The target is a predicted lipoprotein of the COG4315 family from the bacterium Micromonospora avicenniae, and the binder is a nanobody, a single antibody domain that reaches its target mainly through three loops, CDR1 to CDR3. Residues are numbered sequentially along each chain as shown, not by an antibody scheme.

Target sequence: MNRRTHVVRVGATVAALAALAGCAQQNGGASAAPSASQPAASASSGSGASGAVFGTADTSLGKVLTDSHGFTLYRFDPDTPTSSACTGECAALWPPVTGMPSAASGITLPGKLSTISRPDGSMQAVYDGHPAYRYAQDRAPGQTNGEGVLGTWHVIKPDAGAAAGPSTTSAPSAAATTGSGSTSLY
Starting binder sequence: QVQLVETGGGLVQAGGSLRLSCAASGRTSSLDLMAWFRQAPGTEREFVALIFDNGYTKYADSVKGRFVISRDNDKNMAYLQMNSLKSEDTAIYYCGAASMYSITGKGFNPEDFYWGQGTQVTVSS

Predicted structure:
């Protein structure tokens, strides 16, 4: 069992004067101006506006609203149609969906699309009066791990009229109820 | 470290009222959620009411319309006004506090909260 990792020590890398080619030539220098200015400016301008495309997906909880990458979107019971109660460190666990919302191509969304302003100045997308969030512990599209957290986080149901009611489908999410038919216990 | 102290329990006739108070002290700057739970003999601790620092409230169905939770954020106080008391409301009432960003469990689970020592409420029939 003596496996020795004999590293071949071909050490003589000529230092190379490739430095000469360090030609960086100014070709590089010329492009530096565009690169330097362009990344700074364009990076800031392109980011938030395109992140709010809403889609749908079927899950074990039924049809849910998703972002453009297929991740489940959630609503928070303490929110209002005009304000988010999930700010600061809450937003790290429940990232808000930022930008102007629109429906993905070929998707008809019956709920109203709007926005709210967050305390940090960013815009949060709103579906049917519910500011929309991701859940940081959903690691793949189709996961719904945020449903029922604290009894106040729920997937957004795009066509339910009452936006995903309280997750009181007969599914075995008994964590919040203490009696049959007790969806109003929340 | 957070400390919670409940007061206001006692003996009351059915149909009567009590007001419970909860004082939070220590590191309270992140307490955005306060709640009341209760435990009757031989049962698990059960949810009664919660209140967020923005004023959002939620109640167990068994107490809706009879109990009112409130808070004073400046004093780090929560209150439970209990009206129209019934014998089945007899329990030890516990005040709880939490930061909502630290909760990943489903429902309203006792493990997610810091707790006081409790105050006894007894409703005589």
């Amino acid at each position: 069992m003596n496996r020795r990792t004999h590293v071949v020590r071909v050490g003589a890398t000529v230092a190379a004067l490739a430095a000469l080619a360090g030609c960086a030539q100014q070709n590089g220098g010329a492009s530096a101006a565009p690169s330097a200015s362009q990344p700074a400016a364009s990076a800031s301008s392109g980011s938030g506006a395109s992140g709010a495309v809403f889609g749908t997906a079927d899950t074990s909880l039924g049809k849910v609203l998703t972002d453009s990458h297929g991740f489940t979107l959630y609503r928070f019971d303490p929110d209002t149609p005009t304000s988010s109660a999930c700010t600061g460190e809450c937003a790290a666990l429940w990232p808000p969906v930022t930008g102007m919302p629109s429906a993905a191509s070929g998707i008809t969304l019956p709920g109203k699309l709007s926005t709210i302003s967050r305390p940090d100045g960013s815009m949060q997308a709103v579906y049917d009066g519910h500011p929309a969030y991701r859940y940081a512990q959903d690691r793949a599209p189709g996961q719904t791990n945020g449903e029922g957290v604290l009894g106040t986080w729920h997937v957004i149901k795009p066509d339910a009229g009452a936006a995903a009611g309280p997750s009181t489908t007969s599914a075995p999410s008994a964590a919040a109820t203490t009696g049959s038919g007790s969806t109003s216990l929340y | 470290q957070v400390q919670l102290v409940e007061t206001g329990g006692g003996l009351v006739q059915a149909g009567g009222s009590l007001r419970l108070s909860c004082a939070a002290s220590g590191r309270t700057s992140s307490l955005d959620l306060m709640a009341w739970f209760r435990q009757a003999p031989g049962t698990e601790r059960e949810f009664v009411a919660l209140i967020f620092d923005n004023g959002y409230t939620k109640y167990a169905d068994s107490v809706k319309g009879r109990f009112v939770i409130s808070r004073d954020n400046d004093k780090n106080m929560a209150y439970l006004q209990m009206n129209s008391l019934k014998s089945e409301d007899t329990a030890i009432y516990y005040c709880g506090a939490a930061s909502m960003y630290s909760i990943t469990g489903k429902g309203f689970n006792p493990e997610d909260f810091y707790w006081g020592q409790g105050t006894q409420v007894t409703v005589s029939s």

The structures here are computed, and so are the outcomes, each inferred by comparing how a structure prediction model rates the interfaces; nothing has been measured.

In the starting pose, the binder's CDR2 and CDR3 do most of the work. Phe52 and Tyr56 of CDR2 lie against the target's Phe76, Asp77, Pro78 and Leu150, while Asn54 hydrogen-bonds to the backbone of Pro78 and Lys58 forms a salt bridge with Asp77. In CDR3, Met100 and Tyr101 cover the target's Phe76, Glu89 and Cys90. Further along that loop, Ile103 and Phe108 rest on Leu150, Gly105 and Gly107 pair backbone to backbone with the target's 148–151 stretch, and Lys106 reaches the backbone of Asn145 and Glu147. This design is the first template.

The first candidate carries three mutations: leucine 33 to serine, tyrosine 59 to glutamine and isoleucine 103 to threonine. In the template, Leu33 and Ile103 both pack against the target's Leu150, while Tyr59 has no steady contact. Given these mutations, the variant is expected to fall short of the template in binding the target. Ser33 loses its contact, Thr103 keeps its own, and the pose shifts so that Phe52 and Met100 both leave Phe76. A likely reason is that polar side chains suit greasy Leu150 less well, though the three changes cannot be separated. The template stays.

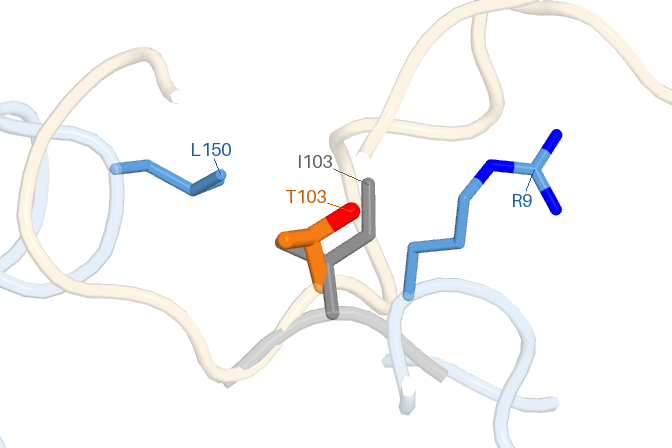
Isoleucine 103 to threonine, with the old side chain in gray, the new one in orange and the target's Arg9 and Leu150 in blue. Here and below, any dashes link polar atoms that lie close in one sampled model; the text counts only contacts that most of the models share.

The next candidate changes glycine 107 to tyrosine. Gly107, in CDR3, pairs through its backbone with the target's Gly148 and Gly151. When introduced into this binder, the mutation is predicted to impair binding to the target. Tyr107 only grazes Gly148, and Lys58 loses its salt bridge with Asp77. The probable cause is size: a bulky ring sits where there was no side chain at all. The template is unchanged.

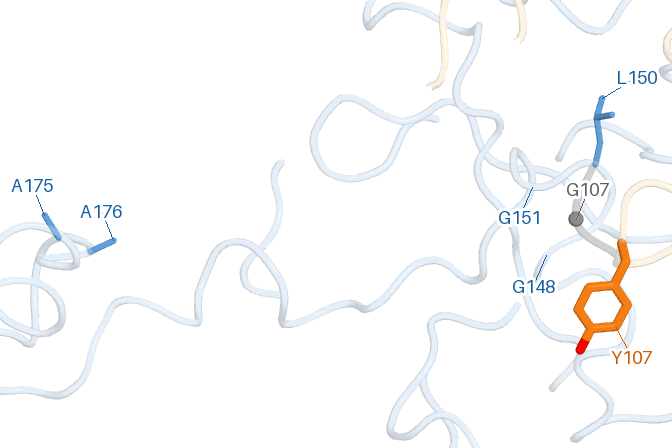
Glycine 107 to tyrosine, beside the target's Gly148, Leu150 and Gly151.

Now threonine 104 becomes serine. Thr104 packs against the target's Leu93. The threonine 104 to serine variant is a predicted drop; it is modelled as binding the target worse. Ser104 has no steady contact and the pose shifts, although Lys106 gains packing on Asn145. Serine lacks threonine's methyl group, which may be what Leu93 was resting against. The template holds.

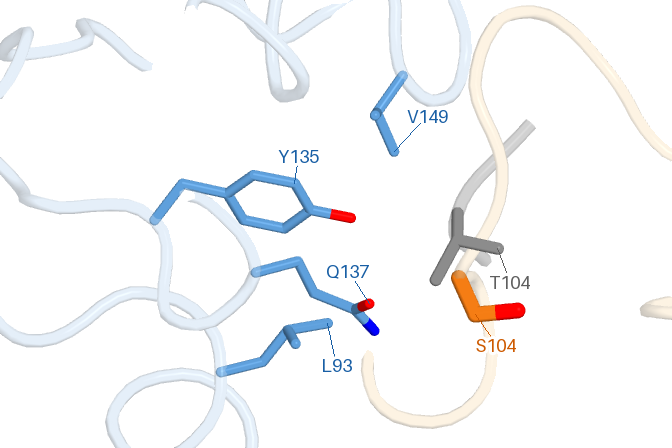
Threonine 104 to serine, near the target's Leu93 and Tyr135.

Another candidate combines lysine 58 to leucine, threonine 104 to glutamine and glycine 105 to tyrosine. Lys58 holds Asp77 by charge and the backbone of Gly151 by a hydrogen bond, Thr104 packs on Leu93, and Gly105 pairs with the backbone of Leu150. Given this trio, the variant is expected to fall short of the template in binding the target. Leu58 packs on Gly151 and Thr152 instead, Gln104 stays on Leu93 and adds a backbone hydrogen bond to Tyr135, and Tyr105 makes only slight contact with Val149 and Leu150. Leucine cannot replace lysine's charge opposite Asp77, which may account for part of the loss. The template does not change.

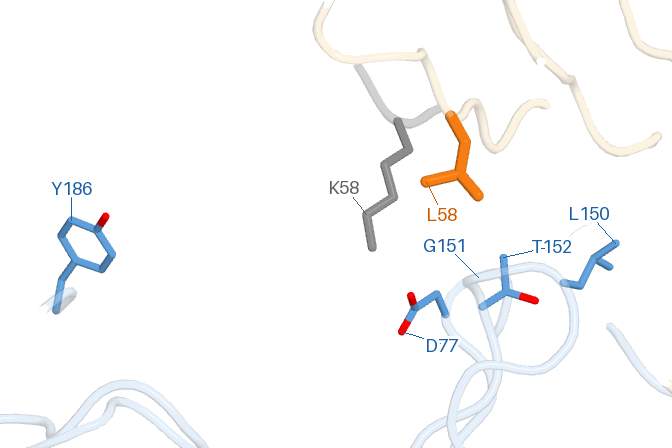
Lysine 58 to leucine, facing the target's Asp77, Gly151 and Thr152.

Methionine 100 to leucine comes next. Met100, in CDR3, packs on the target's Phe76 and Cys90. When introduced into this binder, the mutation is predicted to improve binding to the target. Leu100 covers the same two residues, while Leu33 loses its packing on Leu150. The contact list therefore shows no gain; leucine's more compact shape may simply suit this greasy spot. The variant becomes the new template.

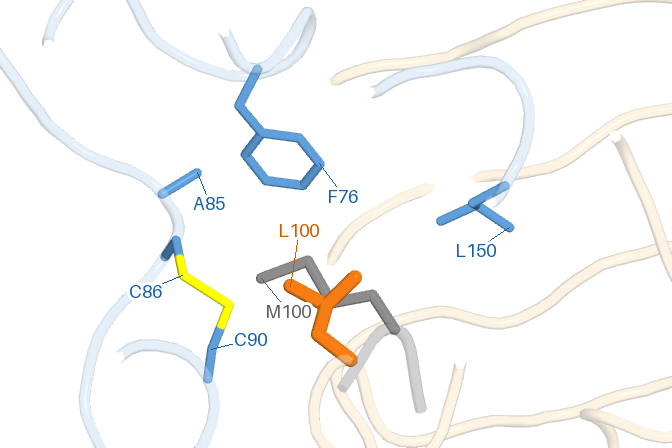
Methionine 100 to leucine, against the target's Phe76 and Cys90.

On this template, a candidate joins phenylalanine 52 to leucine, isoleucine 103 to valine and glycine 107 to isoleucine. Phe52 touches Phe76, Pro78 and Leu150; Ile103 packs on Leu150; Gly107 now pairs with the backbone of Gly148 and Leu150. The triple variant is a clear predicted drop, modelled as binding the target far worse. Leu52 keeps only Pro78, Val103 stays on Leu150, and Ile107 keeps its pairing with Gly148 alone. Asn54 and Lys106 also lose their hydrogen bonds. Leucine's smaller, non-aromatic side chain plausibly covers less of the surface that Phe52 spans, but the blame cannot be divided. The template stays.

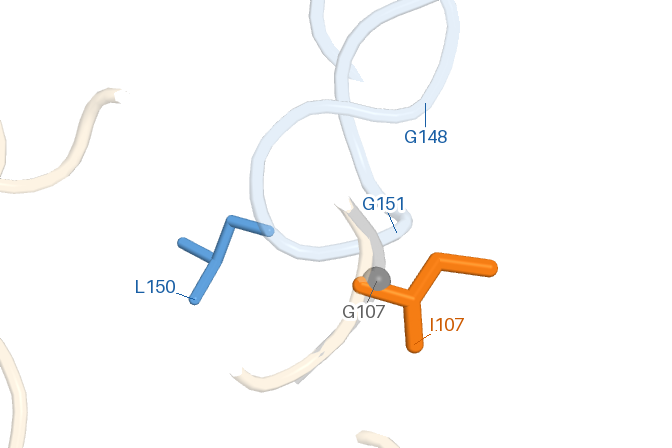
Glycine 107 to isoleucine, beside the target's Gly148, Leu150 and Gly151.

Next come phenylalanine 52 to arginine, tyrosine 101 to glutamate and glycine 107 to tyrosine, together. Phe52 and Gly107 sit as before, and Tyr101 packs on the target's Glu89 and Ala92. Given these mutations, the variant is expected to fall far short of the template in binding the target. The model settles on no reliable pose, so new contacts cannot be read. Two charges may be part of the problem: arginine replaces a greasy ring, and glutamate would face the like-charged Glu89. The template is kept.

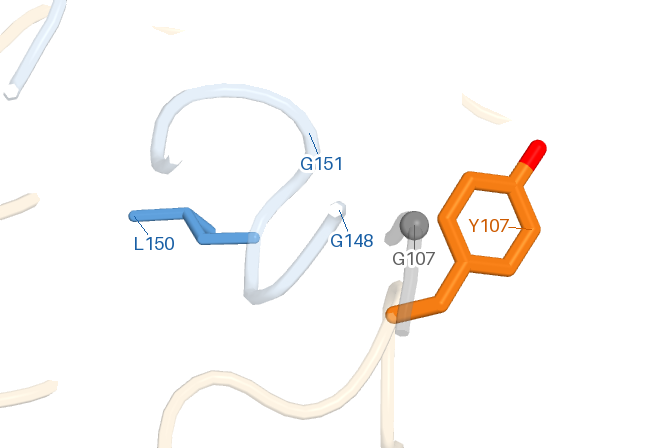
Glycine 107 to tyrosine, with the variant laid onto the earlier design's pose near the target's Gly148, Leu150 and Gly151.

Leucine 100 to glycine tests the position that changed earlier. Leu100 packs on Phe76 and Cys90. When introduced into this binder, the mutation is predicted to impair binding to the target. Gly100 makes only marginal contact with Leu150. The pose shifts, and Tyr101 moves off Glu89 to cover Phe76 and Cys90 itself. The likely reason is the loss of a greasy side chain, which Tyr101 does not fully make good. The template remains.

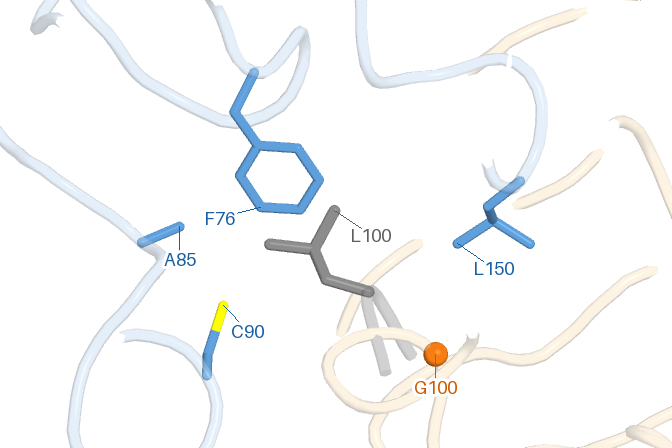
Leucine 100 to glycine, near the target's Phe76, Cys90 and Leu150.

A candidate with serine 102 to arginine follows. Ser102 lies in CDR3 but has no steady contact with the target. The serine 102 to arginine variant is a predicted keeper, modelled as binding the target better. Arg102 has no steady contact either, and although the pose shifts, the contacts do not explain the gain. The variant becomes the template.

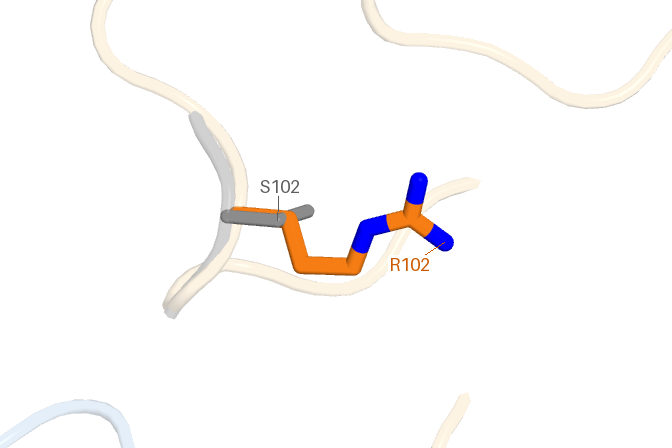
Serine 102 to arginine, with no target residue close enough to be drawn.

Three CDR3 mutations now arrive together: lysine 106 to proline, phenylalanine 108 to tyrosine and proline 110 to aspartate. Lys106 hydrogen-bonds to the backbone of Asn145 and Glu147, Phe108 packs on Leu150, and Pro110 has no steady contact. Given this trio, the variant is expected to fall short of the template in binding the target. Pro106 just brushes Glu147, Gly148 and Val149, Tyr108 stays on Leu150, and Asp110 lightly touches the target's Arg4. The pose shifts and Gly105 loses its backbone pairing with Leu150. Proline has no long polar side chain to replace lysine's hydrogen bonds, a plausible contributor. The template stands.

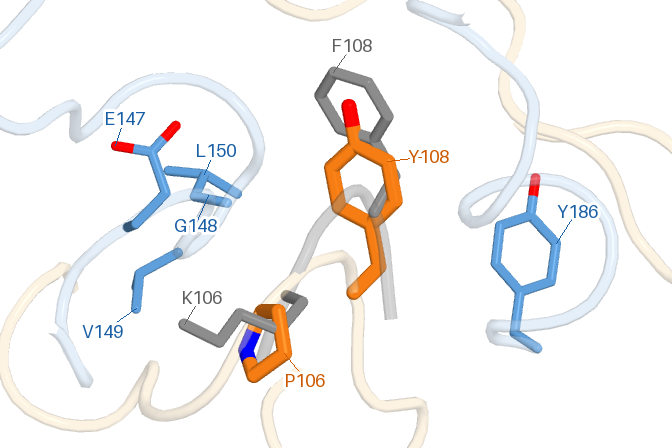
Lysine 106 to proline and phenylalanine 108 to tyrosine, with the old binder laid onto the new pose near the target's Glu147, Gly148 and Leu150.

The next trio is phenylalanine 52 to tyrosine, tyrosine 56 to phenylalanine and lysine 106 to isoleucine. Phe52 covers Phe76, Pro78 and Leu150, Tyr56 packs on Asp77 and Pro78, and Lys106 holds the backbone of Asn145 and Glu147. When introduced into this binder, the three mutations are predicted to impair binding to the target severely. Tyr52 gains a hydrogen bond to Thr152 but leaves Leu150, and Phe56 keeps both its neighbors. Ile106 packs on Asn145 without the hydrogen bonds, and Gly105 again loses its pairing. Losing lysine's polar reach may matter, but no single change can be blamed. The template is unchanged.

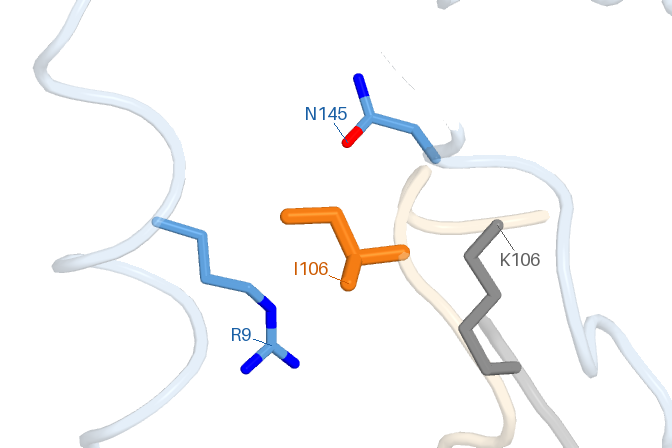
Lysine 106 to isoleucine, with the old binder laid onto the new pose near the target's Arg9 and Asn145.

Tyrosine 56 to valine is tried alone. Tyr56, in CDR2, packs on Asp77 and Pro78. The tyrosine 56 to valine variant is a predicted drop, modelled as binding the target worse. Val56 still meets Pro78 but no longer Asp77, probably because it is much smaller than tyrosine. The template stays.

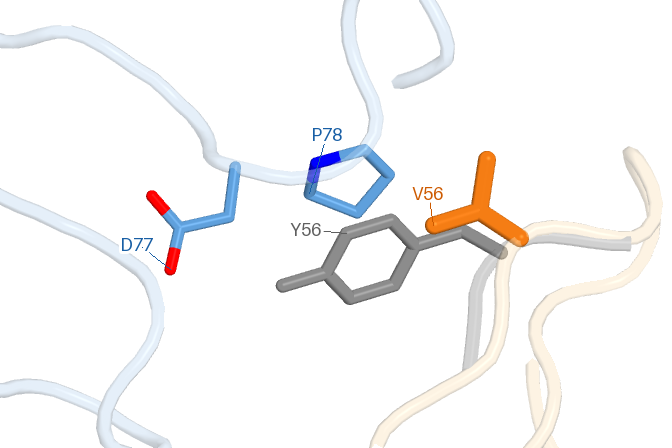
Tyrosine 56 to valine, beside the target's Asp77 and Pro78.

Glycine 105 to serine is another single mutation. Gly105 pairs with Leu150 through its backbone. Given this change, the variant is expected to roughly equal the template in binding the target. Ser105 keeps the same pairing, which fits a contact that does not depend on the side chain. With no gain, the mutation is not carried forward.

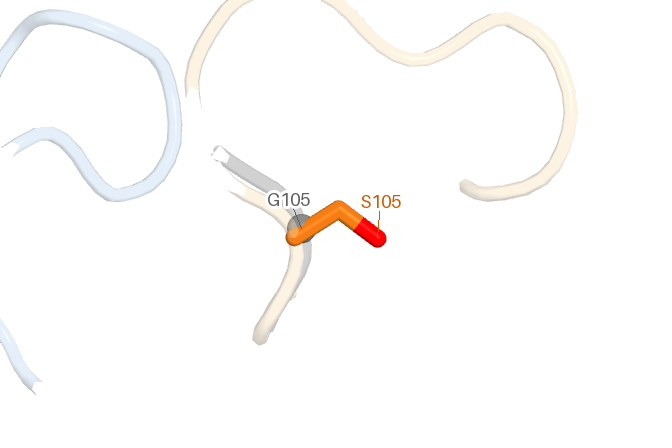
Glycine 105 to serine, with no target residue close enough to be drawn.

Then tyrosine 101 becomes serine. Tyr101 packs on Glu89. When introduced into this binder, the mutation is predicted to have next to no effect on binding to the target. Ser101 also packs on Glu89, so the large ring appears to add little here. The template does not change.

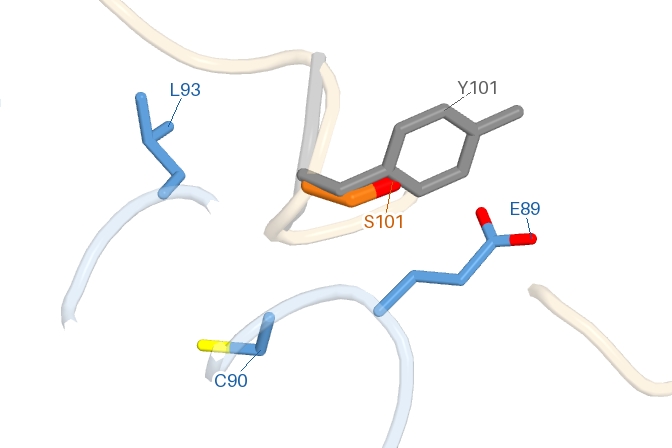
Tyrosine 101 to serine, near the target's Glu89, Cys90 and Leu93.

Glycine 107 to tyrosine returns alone, on a template that now has Leu100 and Arg102. Gly107 pairs with the backbone of Gly148 and Leu150. The glycine 107 to tyrosine variant is a predicted drop, modelled as binding the target worse. Tyr107 merely skims those residues, the pose shifts, and Lys106 lets go of Asn145, while Thr104 gains a backbone hydrogen bond to Tyr135. As before, the ring's bulk is the likely obstacle. The template remains.

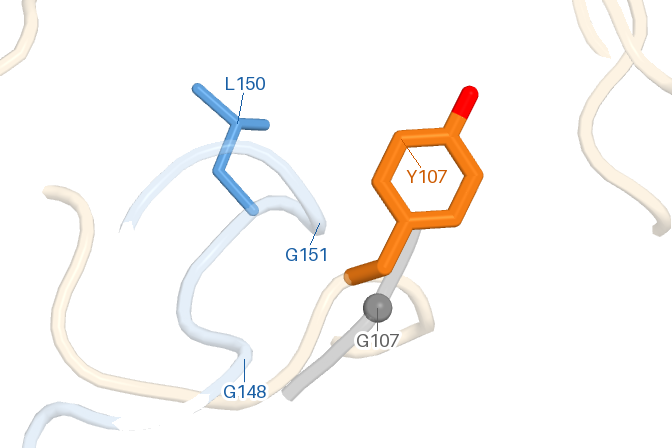
Glycine 107 to tyrosine, beside the target's Gly148, Leu150 and Gly151.

Another candidate combines leucine 33 to valine, glycine 107 to proline and phenylalanine 108 to tryptophan. Leu33 touches Leu150 only lightly, Gly107 pairs with Gly148 and Leu150, and Phe108 packs on Leu150. Given these mutations, the variant is expected to surpass the template in binding the target. Val33 and Trp108 have no steady contact, and Pro107 keeps its pairing with Leu150 only. The pose shifts: Leu50 now packs on Leu150, and Lys106 packs on Gly148 and Val149 while losing the backbone of Glu147. This new packing may offset what is lost, but none of the three mutations can be credited alone. The variant becomes the template.

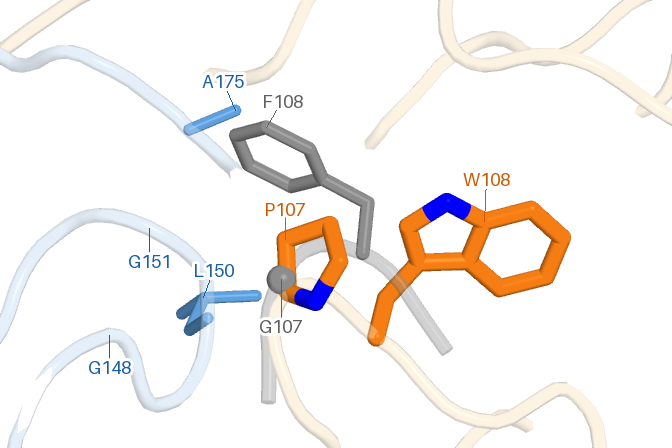
Glycine 107 to proline and phenylalanine 108 to tryptophan, with the old binder laid onto the new pose near the target's Gly148, Leu150 and Gly151.

Serine 30 to glycine, valine 33 to isoleucine and glycine 105 to serine come next. Ser30 and Val33 have no steady contact, and Gly105 pairs with Leu150. When introduced into this binder, the trio is predicted to impair binding to the target. Ile33 reaches Leu150, but the pose shifts and Leu50 leaves it. Ser105 keeps its pairing, Gly30 touches nothing steadily, and Thr104 and Lys106 gain packing on Leu93 and Glu147. The contacts do not settle why the balance is unfavorable. The template stays.

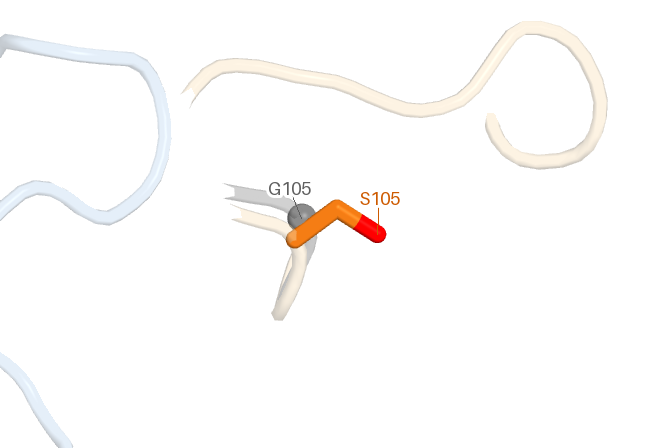
Glycine 105 to serine, with no target residue close enough to be drawn.

Leucine 100 to phenylalanine revisits the spot facing Phe76 and Cys90, both of which Leu100 covers. The leucine 100 to phenylalanine variant is a marked predicted drop, modelled as binding the target far worse. Phe100 still packs on both residues, but the pose shifts and Asn54 loses its hydrogen bond to Pro78. The larger ring may be too big for the space that leucine fills. The template is kept.

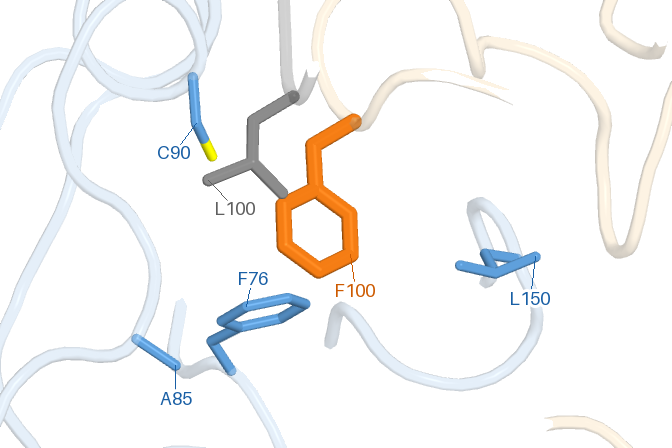
Leucine 100 to phenylalanine, against the target's Phe76 and Cys90.

The best design overall is therefore the template that carries valine 33, leucine 100, arginine 102, proline 107 and tryptophan 108. It is predicted to bind far better than the starting design.

Best binder sequence: QVQLVETGGGLVQAGGSLRLSCAASGRTSSLDVMAWFRQAPGTEREFVALIFDNGYTKYADSVKGRFVISRDNDKNMAYLQMNSLKSEDTAIYYCGAASLYRITGKPWNPEDFYWGQGTQVTVSS

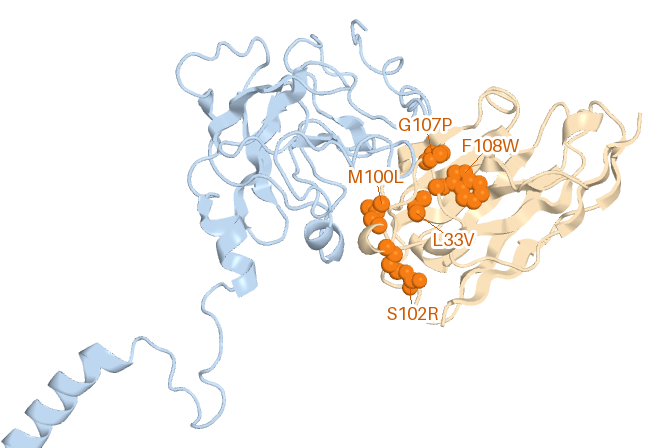
The whole complex, with the target in pale blue, the binder in pale orange and the side chains that differ from the start as orange spheres.

What does this target want from a binder? The predictions favor a medium-sized greasy side chain at 100, against Phe76 and Cys90: leucine does better than methionine, glycine or phenylalanine. At 56 they favor tyrosine over the smaller valine, to cover Asp77 and Pro78. Phenylalanine at 52 spans Phe76, Pro78 and Leu150, and every replacement there belongs to a badly failing combination, so keeping it is prudent but not proven. The same caution applies to the lysines at 58 and 106, whose long polar side chains reach the target's backbone, and to the greasy residue at 103 on Leu150. Asn54, never changed, holds the backbone of Pro78.

Along the 148–151 stretch, the binder's backbone matters. Serine is tolerated at 105 when tested alone, and tyrosine at 107 is unfavorable both times it is tested alone, whereas proline there appears in a successful trio. Threonine at 104 is favored over serine, while 101 seems forgiving, at least of serine. Arginine at 102 helps for reasons the contacts do not show. The things to avoid are bulk at 107, a side chain too small or too large at 100, and, more tentatively, loss of the lysines' polar contacts or a negative charge facing Glu89.